User: The target is glutathione peroxidase from Agaricomycetes.

Target sequence: MSAKDLVEKAIGGHQIAIFSKSYCPYCKRAKQLLKDNYPDATSVIYELDEMGEGSDIQAYLLQKTGQRTVPNVFIGQEHIGGCDDTVKAHSTKAIAPLLK

Starting nanobody, numbered sequentially: QVQLVESGGGLVQAGDSLTLSCAASGRTSSIYYMGWFRQHPGKEREFVASIFWSDGSTYYADSVKGRFTISRDDVKNMVYLQMNSLKPEDTAVYYCAALLLLAVGKTYYARQYWGQGTQVTVSS

Backbone model:
Amino acid sequence: MSAKDLVEKAIGGHQIAIFSKSYCPYCKRAKQLLKDNYPDATSVIYELDEMGEGSDIQAYLLQKTGQRTVPNVFIGQEHIGGCDDTVKAHSTKAIAPLLK
Amino acid sequence: QVQLVESGGGLVQAGDSLTLSCAASGRTSSIYYMGWFRQHPGKEREFVASIFWSDGSTYYADSVKGRFTISRDDVKNMVYLQMNSLKPEDTAVYYCAALLLLAVGKTYYARQYWGQGTQVTVSS
């Protein structure tokens, strides 16, 4: 599966899609925040450091969103951003409407 | 928790064809896609082709489009790579790969599994 198709199926097929690296503290924080606060949302997590397509996925995400970094978070098919963006979206109550 | 076994590699001449096969066993009900990667000497693995398990959609790297065809037998959990018009640049170790989506509650964790690889050598 090409990086584009893999990313678009992940985003389109789940309420929350997180592109992550397993060793990244910001990725762990974003995953934990979303798990703790939105446990009923369907989620998919890609650990890019553990995938052969990881670099290609990250390159596609940069092309799609302008964001090179992880975590790269999508909710309700909307690009939220990184860890700080996810924390802000949660604290401003912007996440729950995207899950409906 | 899948085991992938490749077969069909070998030495061929430029312009020849070759078919690779990969058999999956174990937790095959969680397969999201199967496909092929290759690793040229001294390089990182690169994507070659894949087939999405739910609808059979196929995907190819630009360097192999029109020459390679991926197919599957989803009853036997087999995937095949038909390689036509082979070039010396196609020389690599070819790895079968499976991506599984493993559910814990409502969260799916993507896990990638690899075969041991099969050598394809294309002489000019």

Every effect on binding described here, like every structure, comes from computation rather than experiment.

What do S50K and A110D do to the nanobody?

Model: They are predicted to impair binding severely, so the starting design remains the reference. Ser50 in CDR2 hydrogen-bonds to the backbone of target Met1, while Ala110 in CDR3 pairs with the backbone of target Ile45 and rests against Tyr46. The mutant has no reliable pose, but these sites may lack room for larger, charged groups.

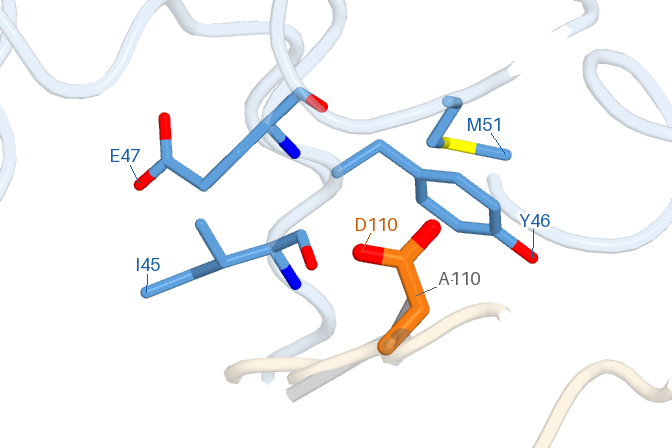
A110D, overlaid on the earlier design's pose, with the old side chain gray, the new one orange, and target Ile45, Tyr46, Glu47 and Met51 blue. Dashes in these pictures mark polar contacts in a single prediction; only those that persist from model to model count as bonds in the text.

User: What about Y108S and Y109R in CDR3?

Model: This mutant is expected to be a much weaker binder. In the reference, Tyr108 forms backbone hydrogen bonds with target Ser43 and Ile45 and touches His14 and Val44, while Tyr109 covers Ile45. The mutant cannot be placed confidently, though arginine may be a poor cover for that hydrophobic residue.

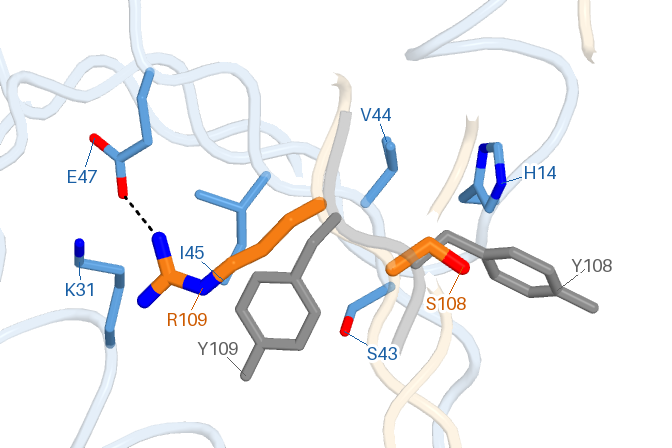
Y108S and Y109R near target His14, Ser43, Val44 and Ile45.

User: And L99A with L101N?

Model: The pair is predicted to be strongly deleterious. In CDR3, Leu99 lies against target Tyr46 and Met51, and Leu101 grazes Val44 and Tyr46. No dependable pose emerges, but shrinking one leucine and making the other polar plausibly strips away hydrophobic contact.

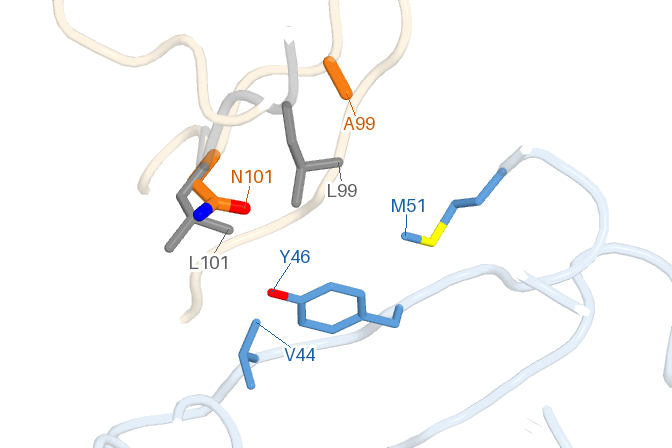
L99A and L101N beside target Val44, Tyr46 and Met51.

User: How do Y59F, L101F and T107L fare?

Model: Together they are predicted to impair binding greatly. Tyr59 in CDR2 normally contacts target Met1 and Asp5, and Thr107 in CDR3 sits against target Ser43 and Ile45. With three mutations and an uncertain pose, the cause is unclear.

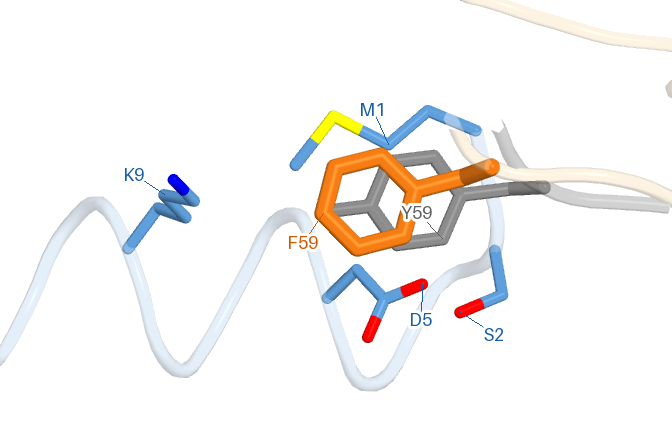
Y59F near target Met1, Ser2, Asp5 and Lys9.

User: What happens with F52W and Y59V in CDR2?

Model: They are predicted to improve binding, and this mutant becomes the reference. Phe52 touched target Met1 and Lys9, and the larger tryptophan also reaches Asp5 and Leu6. Val59 keeps target Met1 and trades Asp5 for Ser2. Broader coverage of the target's N-terminal helix may outweigh Tyr108 losing target His14, though neither mutation can be credited alone.

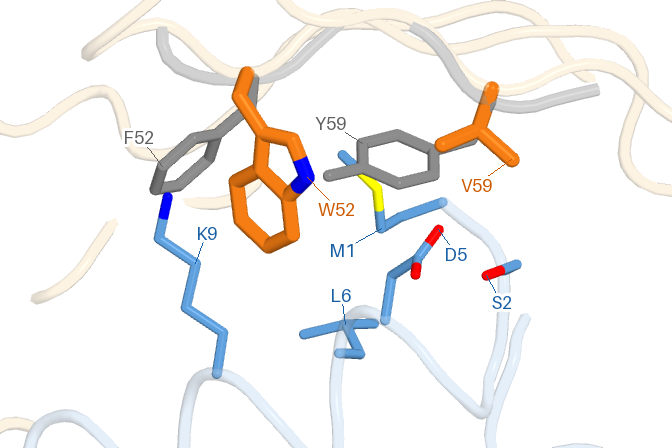
F52W and Y59V with target Met1, Ser2, Asp5, Leu6 and Lys9.

User: What do Y33D and D55E do on that background?

Model: The result is expected to be a stronger binder, so both are carried forward. Tyr33 in CDR1 touched target Met1 and Leu6 and hydrogen-bonded to Glu53. Asp33 instead bonds to the Met1 backbone, and neighbouring Tyr32 gains contact with Met1. Position 55 in CDR2 has no steady contact either way.

The contacts only partly explain the gain, since Asp33 sits near the like charge of target Glu53 and Trp52 loses target Asp5 and Leu6.

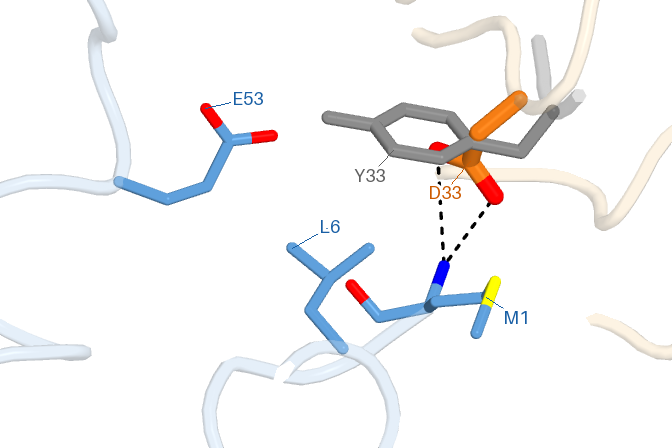
Y33D with target Met1, Leu6 and Glu53.

User: How about Y32L with V59Y?

Model: Those are predicted to impair binding sharply. Leu32 loses the tyrosine's contact with target Met1, while Tyr59 touches Met1 and Ser2 just as valine did. The lost packing may matter here, along with CDR3's Gln112 leaving target Met51.

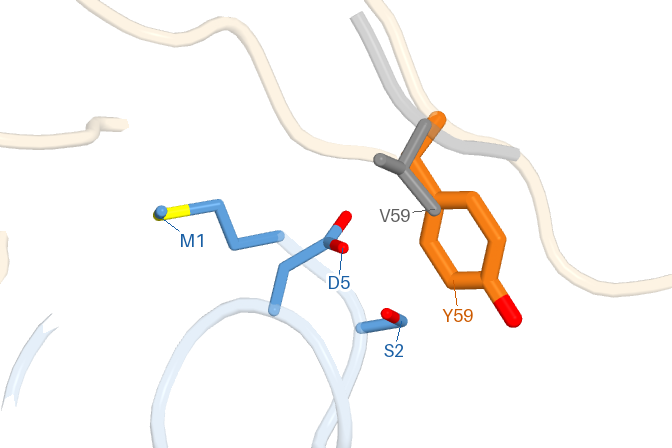
V59Y beside target Met1, Ser2 and Asp5.

User: And D33K with R111N?

Model: A much weaker binder is expected. Lys33 turns the like-charge pairing with target Glu53 into a salt bridge, but residue 33, Tyr32, Ser50 and Trp52 all lose contacts with target Met1. Asn111 in CDR3 also drops arginine's faint contact with target Glu50. The salt bridge apparently cannot make up for these losses.

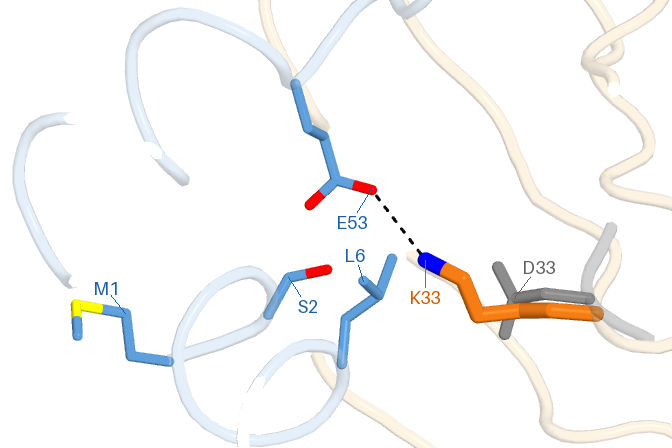
D33K among target Met1, Ser2, Leu6 and Glu53.

User: What comes of V59L, K106R and Y108I?

Model: The combination is predicted to be highly deleterious. Lys106 in CDR3 lies along target Asp40 and Thr42 and pairs with the Ser43 backbone, Tyr108 continues that pairing, and Val59 touches target Met1 and Ser2. With no trustworthy pose, the loss cannot be traced to one site.

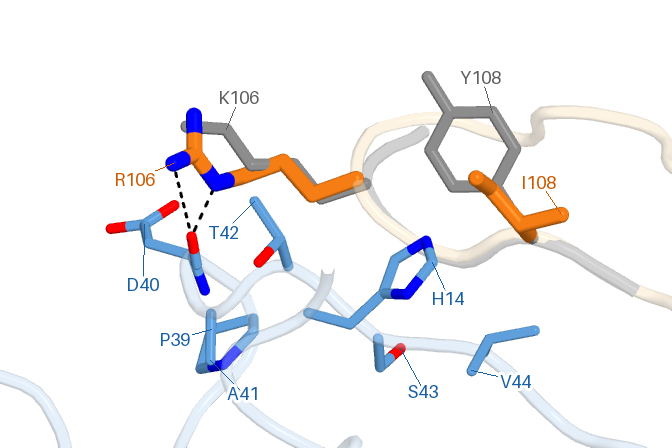
K106R and Y108I near target Asp40, Thr42, Ser43 and Val44.

User: What if D33Y is combined with R111I?

Model: That is predicted to impair binding substantially. Tyr33 regains target Leu6 and Glu53 but gives up aspartate's hydrogen bond to the Met1 backbone, and Tyr32 loses Met1. Ile111 makes no steady contact. A bulky residue 33 may fit less well, but both mutants that enlarge it also remove Arg111, which could matter despite its slight contact.

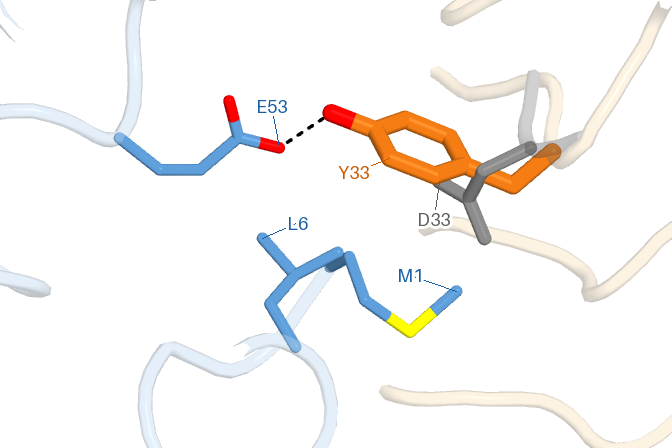
D33Y with target Met1, Leu6 and Glu53.

User: What about D33T, L101F and T107K?

Model: This mutant is expected to be a far weaker binder. It has no credible pose to compare with Asp33's bond to target Met1. A long, charged lysine may suit target Ser43 and Ile45 less than Thr107 does, or Phe101 may crowd the site near target Val44 and Tyr46.

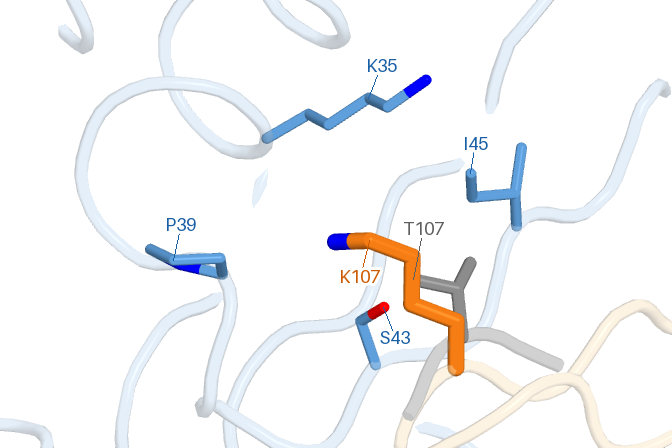
T107K near target Lys35, Pro39, Ser43 and Ile45.

User: And D33T with W52F and V59Y?

Model: These are predicted to be beneficial, making this the new reference. Thr33 only brushes target Leu6, giving up the Met1 bond but removing the negative charge near Glu53. Phe52 covers target Asp5, Leu6 and Lys9, where tryptophan touched Met1 and Lys9. Tyr59 keeps target Met1 and Ser2 and adds a hydrogen bond to Asp5.

Glu55 now forms a salt bridge with target Lys9, although it also nears Asp5. Since positions 52 and 59 are back to their starting residues, their value seems to depend on their neighbours.

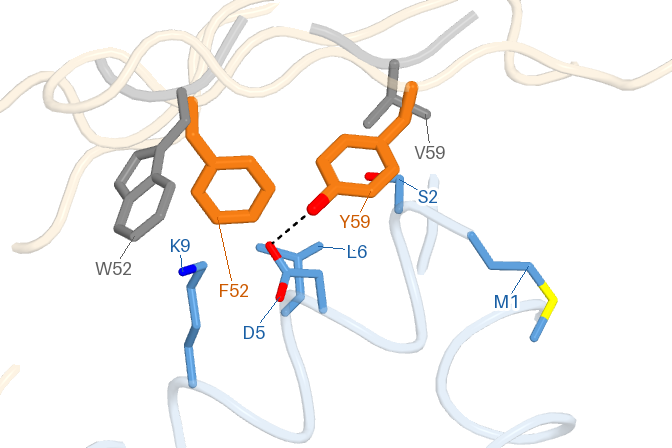
V59Y and W52F with target Met1, Ser2, Asp5, Leu6 and Lys9.

User: What do S50L and L99W do?

Model: They are predicted to impair binding heavily. In this reference, Ser50 hydrogen-bonds to target Ser2 and Leu99 touches target Met51. The mutant's pose is unresolved, but leucine cannot make serine's side-chain bond, and both replacements may be too bulky.

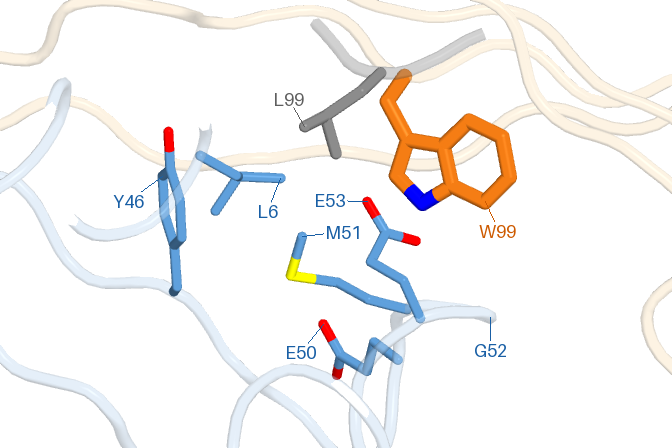
L99W near target Tyr46, Met51, Gly52 and Glu53.

User: How does Y59V fare with L101F?

Model: The pair is predicted to be markedly deleterious. Val59 keeps target Met1 and Ser2 but loses Asp5 and its hydrogen bond. Phe101 presses more fully on target Val44 and Tyr46 than leucine did, while framework Phe47 loses target Glu53. Valine was part of an earlier gain alongside Trp52, so any cost from it probably depends on context.

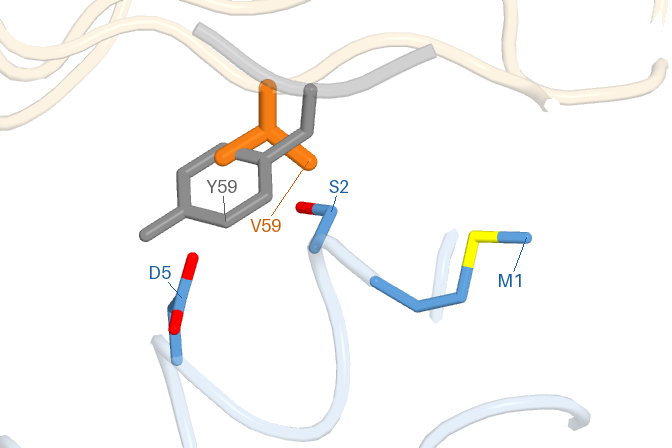
Y59V with target Met1, Ser2 and Asp5.

User: What about Y32L, Y59H and Y108G?

Model: They are predicted to be neutral overall, so the reference stays. Leu32 only skims target Leu6, where tyrosine sat firmly. His59 retains the hydrogen bond to target Asp5 and adds bonds to the Met1 and Ser2 backbone. Gly108 loses target Val44 but keeps both backbone bonds to Ser43 and Ile45. The ring at 108 therefore looks dispensable here, though histidine's gains may mask a cost.

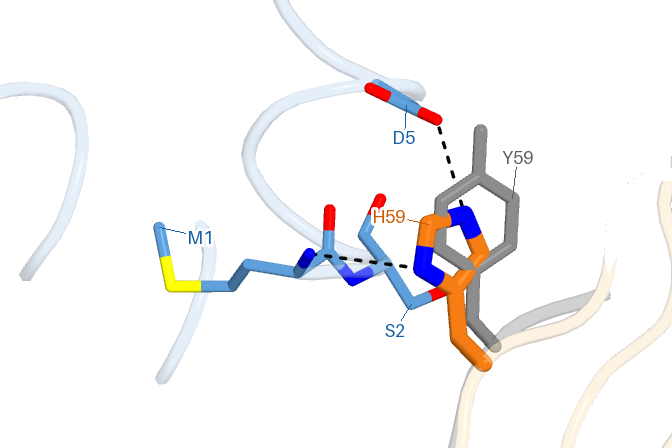
Y59H with target Met1, Ser2 and Asp5.

User: And F52L with L101R?

Model: A considerably weaker binder is expected. Leu52 touches only target Met1, abandoning Asp5, Leu6 and Lys9, and Tyr59 loses its bond to Asp5. Arg101 brings a charge to target His14, Val44 and Tyr46 while making little contact. Losing the aromatic cover on the helix is a plausible cause, though not an isolated one.

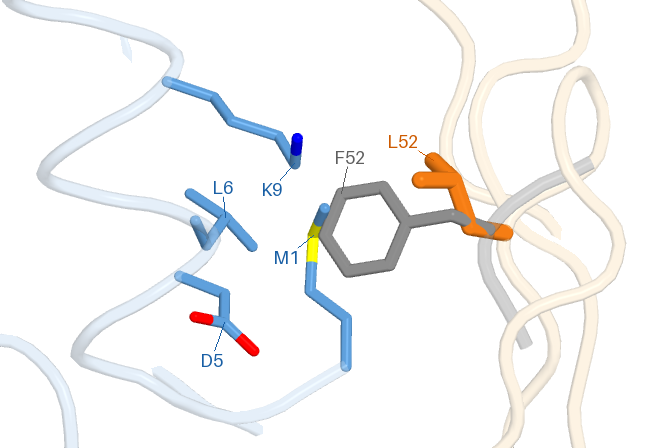
F52L near target Met1, Asp5, Leu6 and Lys9.

User: What is the effect of K106I, Y108A and A110M?

Model: They are predicted to impair binding greatly. All three keep their backbone hydrogen bonds, Ala108 still touches target Val44, Ile106 adds target Ala41, and Met110 adds target Met51. The contacts do not readily explain the drop, although Lys106's positive charge beside target Asp40 is gone and Phe47 leaves target Glu53.

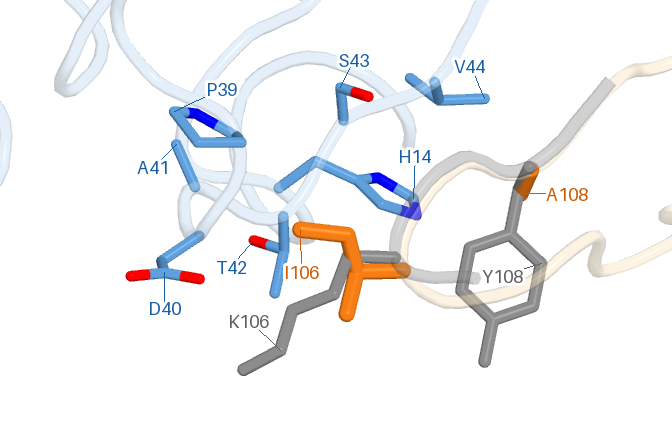
K106I and Y108A along target Asp40, Ala41, Thr42, Ser43 and Val44.

User: How about S50Y and Y59E?

Model: This pair is predicted to be strongly deleterious. Tyr50 bonds to the backbone of target Ser2 and reaches Leu6. Glu59 loses target Met1 and Ser2 and replaces the hydrogen bond to Asp5 with a nearby like charge, so repulsion probably contributes.

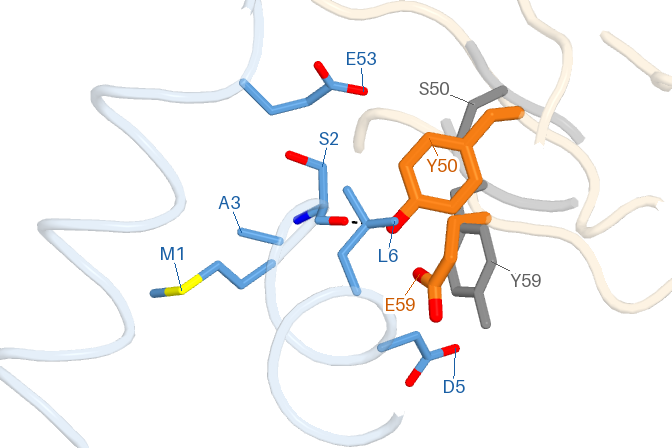
Y59E and S50Y with target Met1, Ser2, Asp5 and Leu6.

User: And Y59F with L99M?

Model: The mutant is expected to be a much weaker binder. Phe59 still touches target Met1, Ser2 and Asp5 but lacks the hydroxyl that bonded to Asp5. Met99 extends from target Met51 to Leu6 and Tyr46, while Phe47 loses target Glu53. The missing hydrogen bond may matter, though methionine could share the blame.

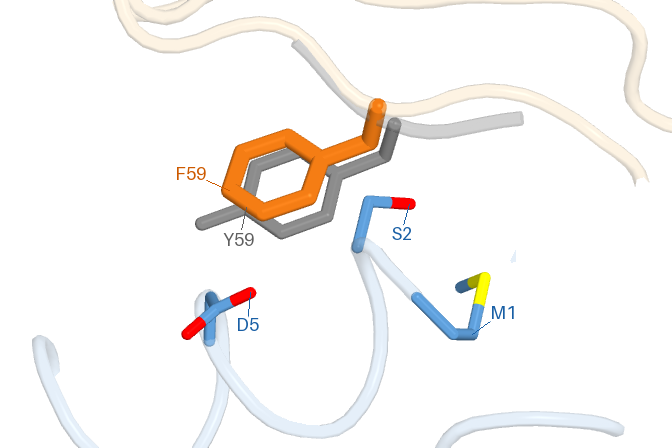
Y59F with target Met1, Ser2 and Asp5.

User: Which design is best overall, and what does this target want?

Model: The best is the reference formed by D33T, W52F and V59Y. It differs from the start only by Y33T and D55E, yet is expected to be a far stronger binder, with a confidently modelled interface.

Its sequence: QVQLVESGGGLVQAGDSLTLSCAASGRTSSIYTMGWFRQHPGKEREFVASIFWSEGSTYYADSVKGRFTISRDDVKNMVYLQMNSLKPEDTAVYYCAALLLLAVGKTYYARQYWGQGTQVTVSS

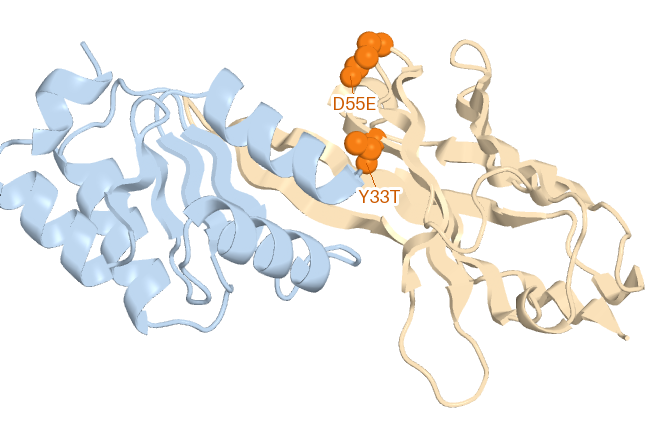
The final complex, with the target pale blue, the nanobody pale orange and side chains that differ from the start as orange spheres.

At the target's N-terminus, the predictions favor an aromatic residue at nanobody position 52 over Asp5, Leu6 and Lys9, and a hydrogen-bonding ring at 59, tyrosine or perhaps histidine, facing Asp5. They also favor small, polar Ser50 by target Ser2, a small, uncharged residue at 33, and Glu55 within reach of target Lys9.

In CDR3, they favor backbone pairing from 106, 108 and 110 to target Ser43 and Ile45, with Tyr109 over Ile45 and Leu99 against Met51. Framework Phe37, Phe47 and Trp114, together with Gln112, hold the target's Gly52–Glu53 loop.

Mutants with bulk at 50 or 110, an acid at 59, or replacements for Leu99, Leu101, Lys106, Thr107 or Arg111 are all predicted to bind much more weakly. Each carries several mutations, so these are cautions about combinations, and extra contacts alone are a poor guide to predicted binding.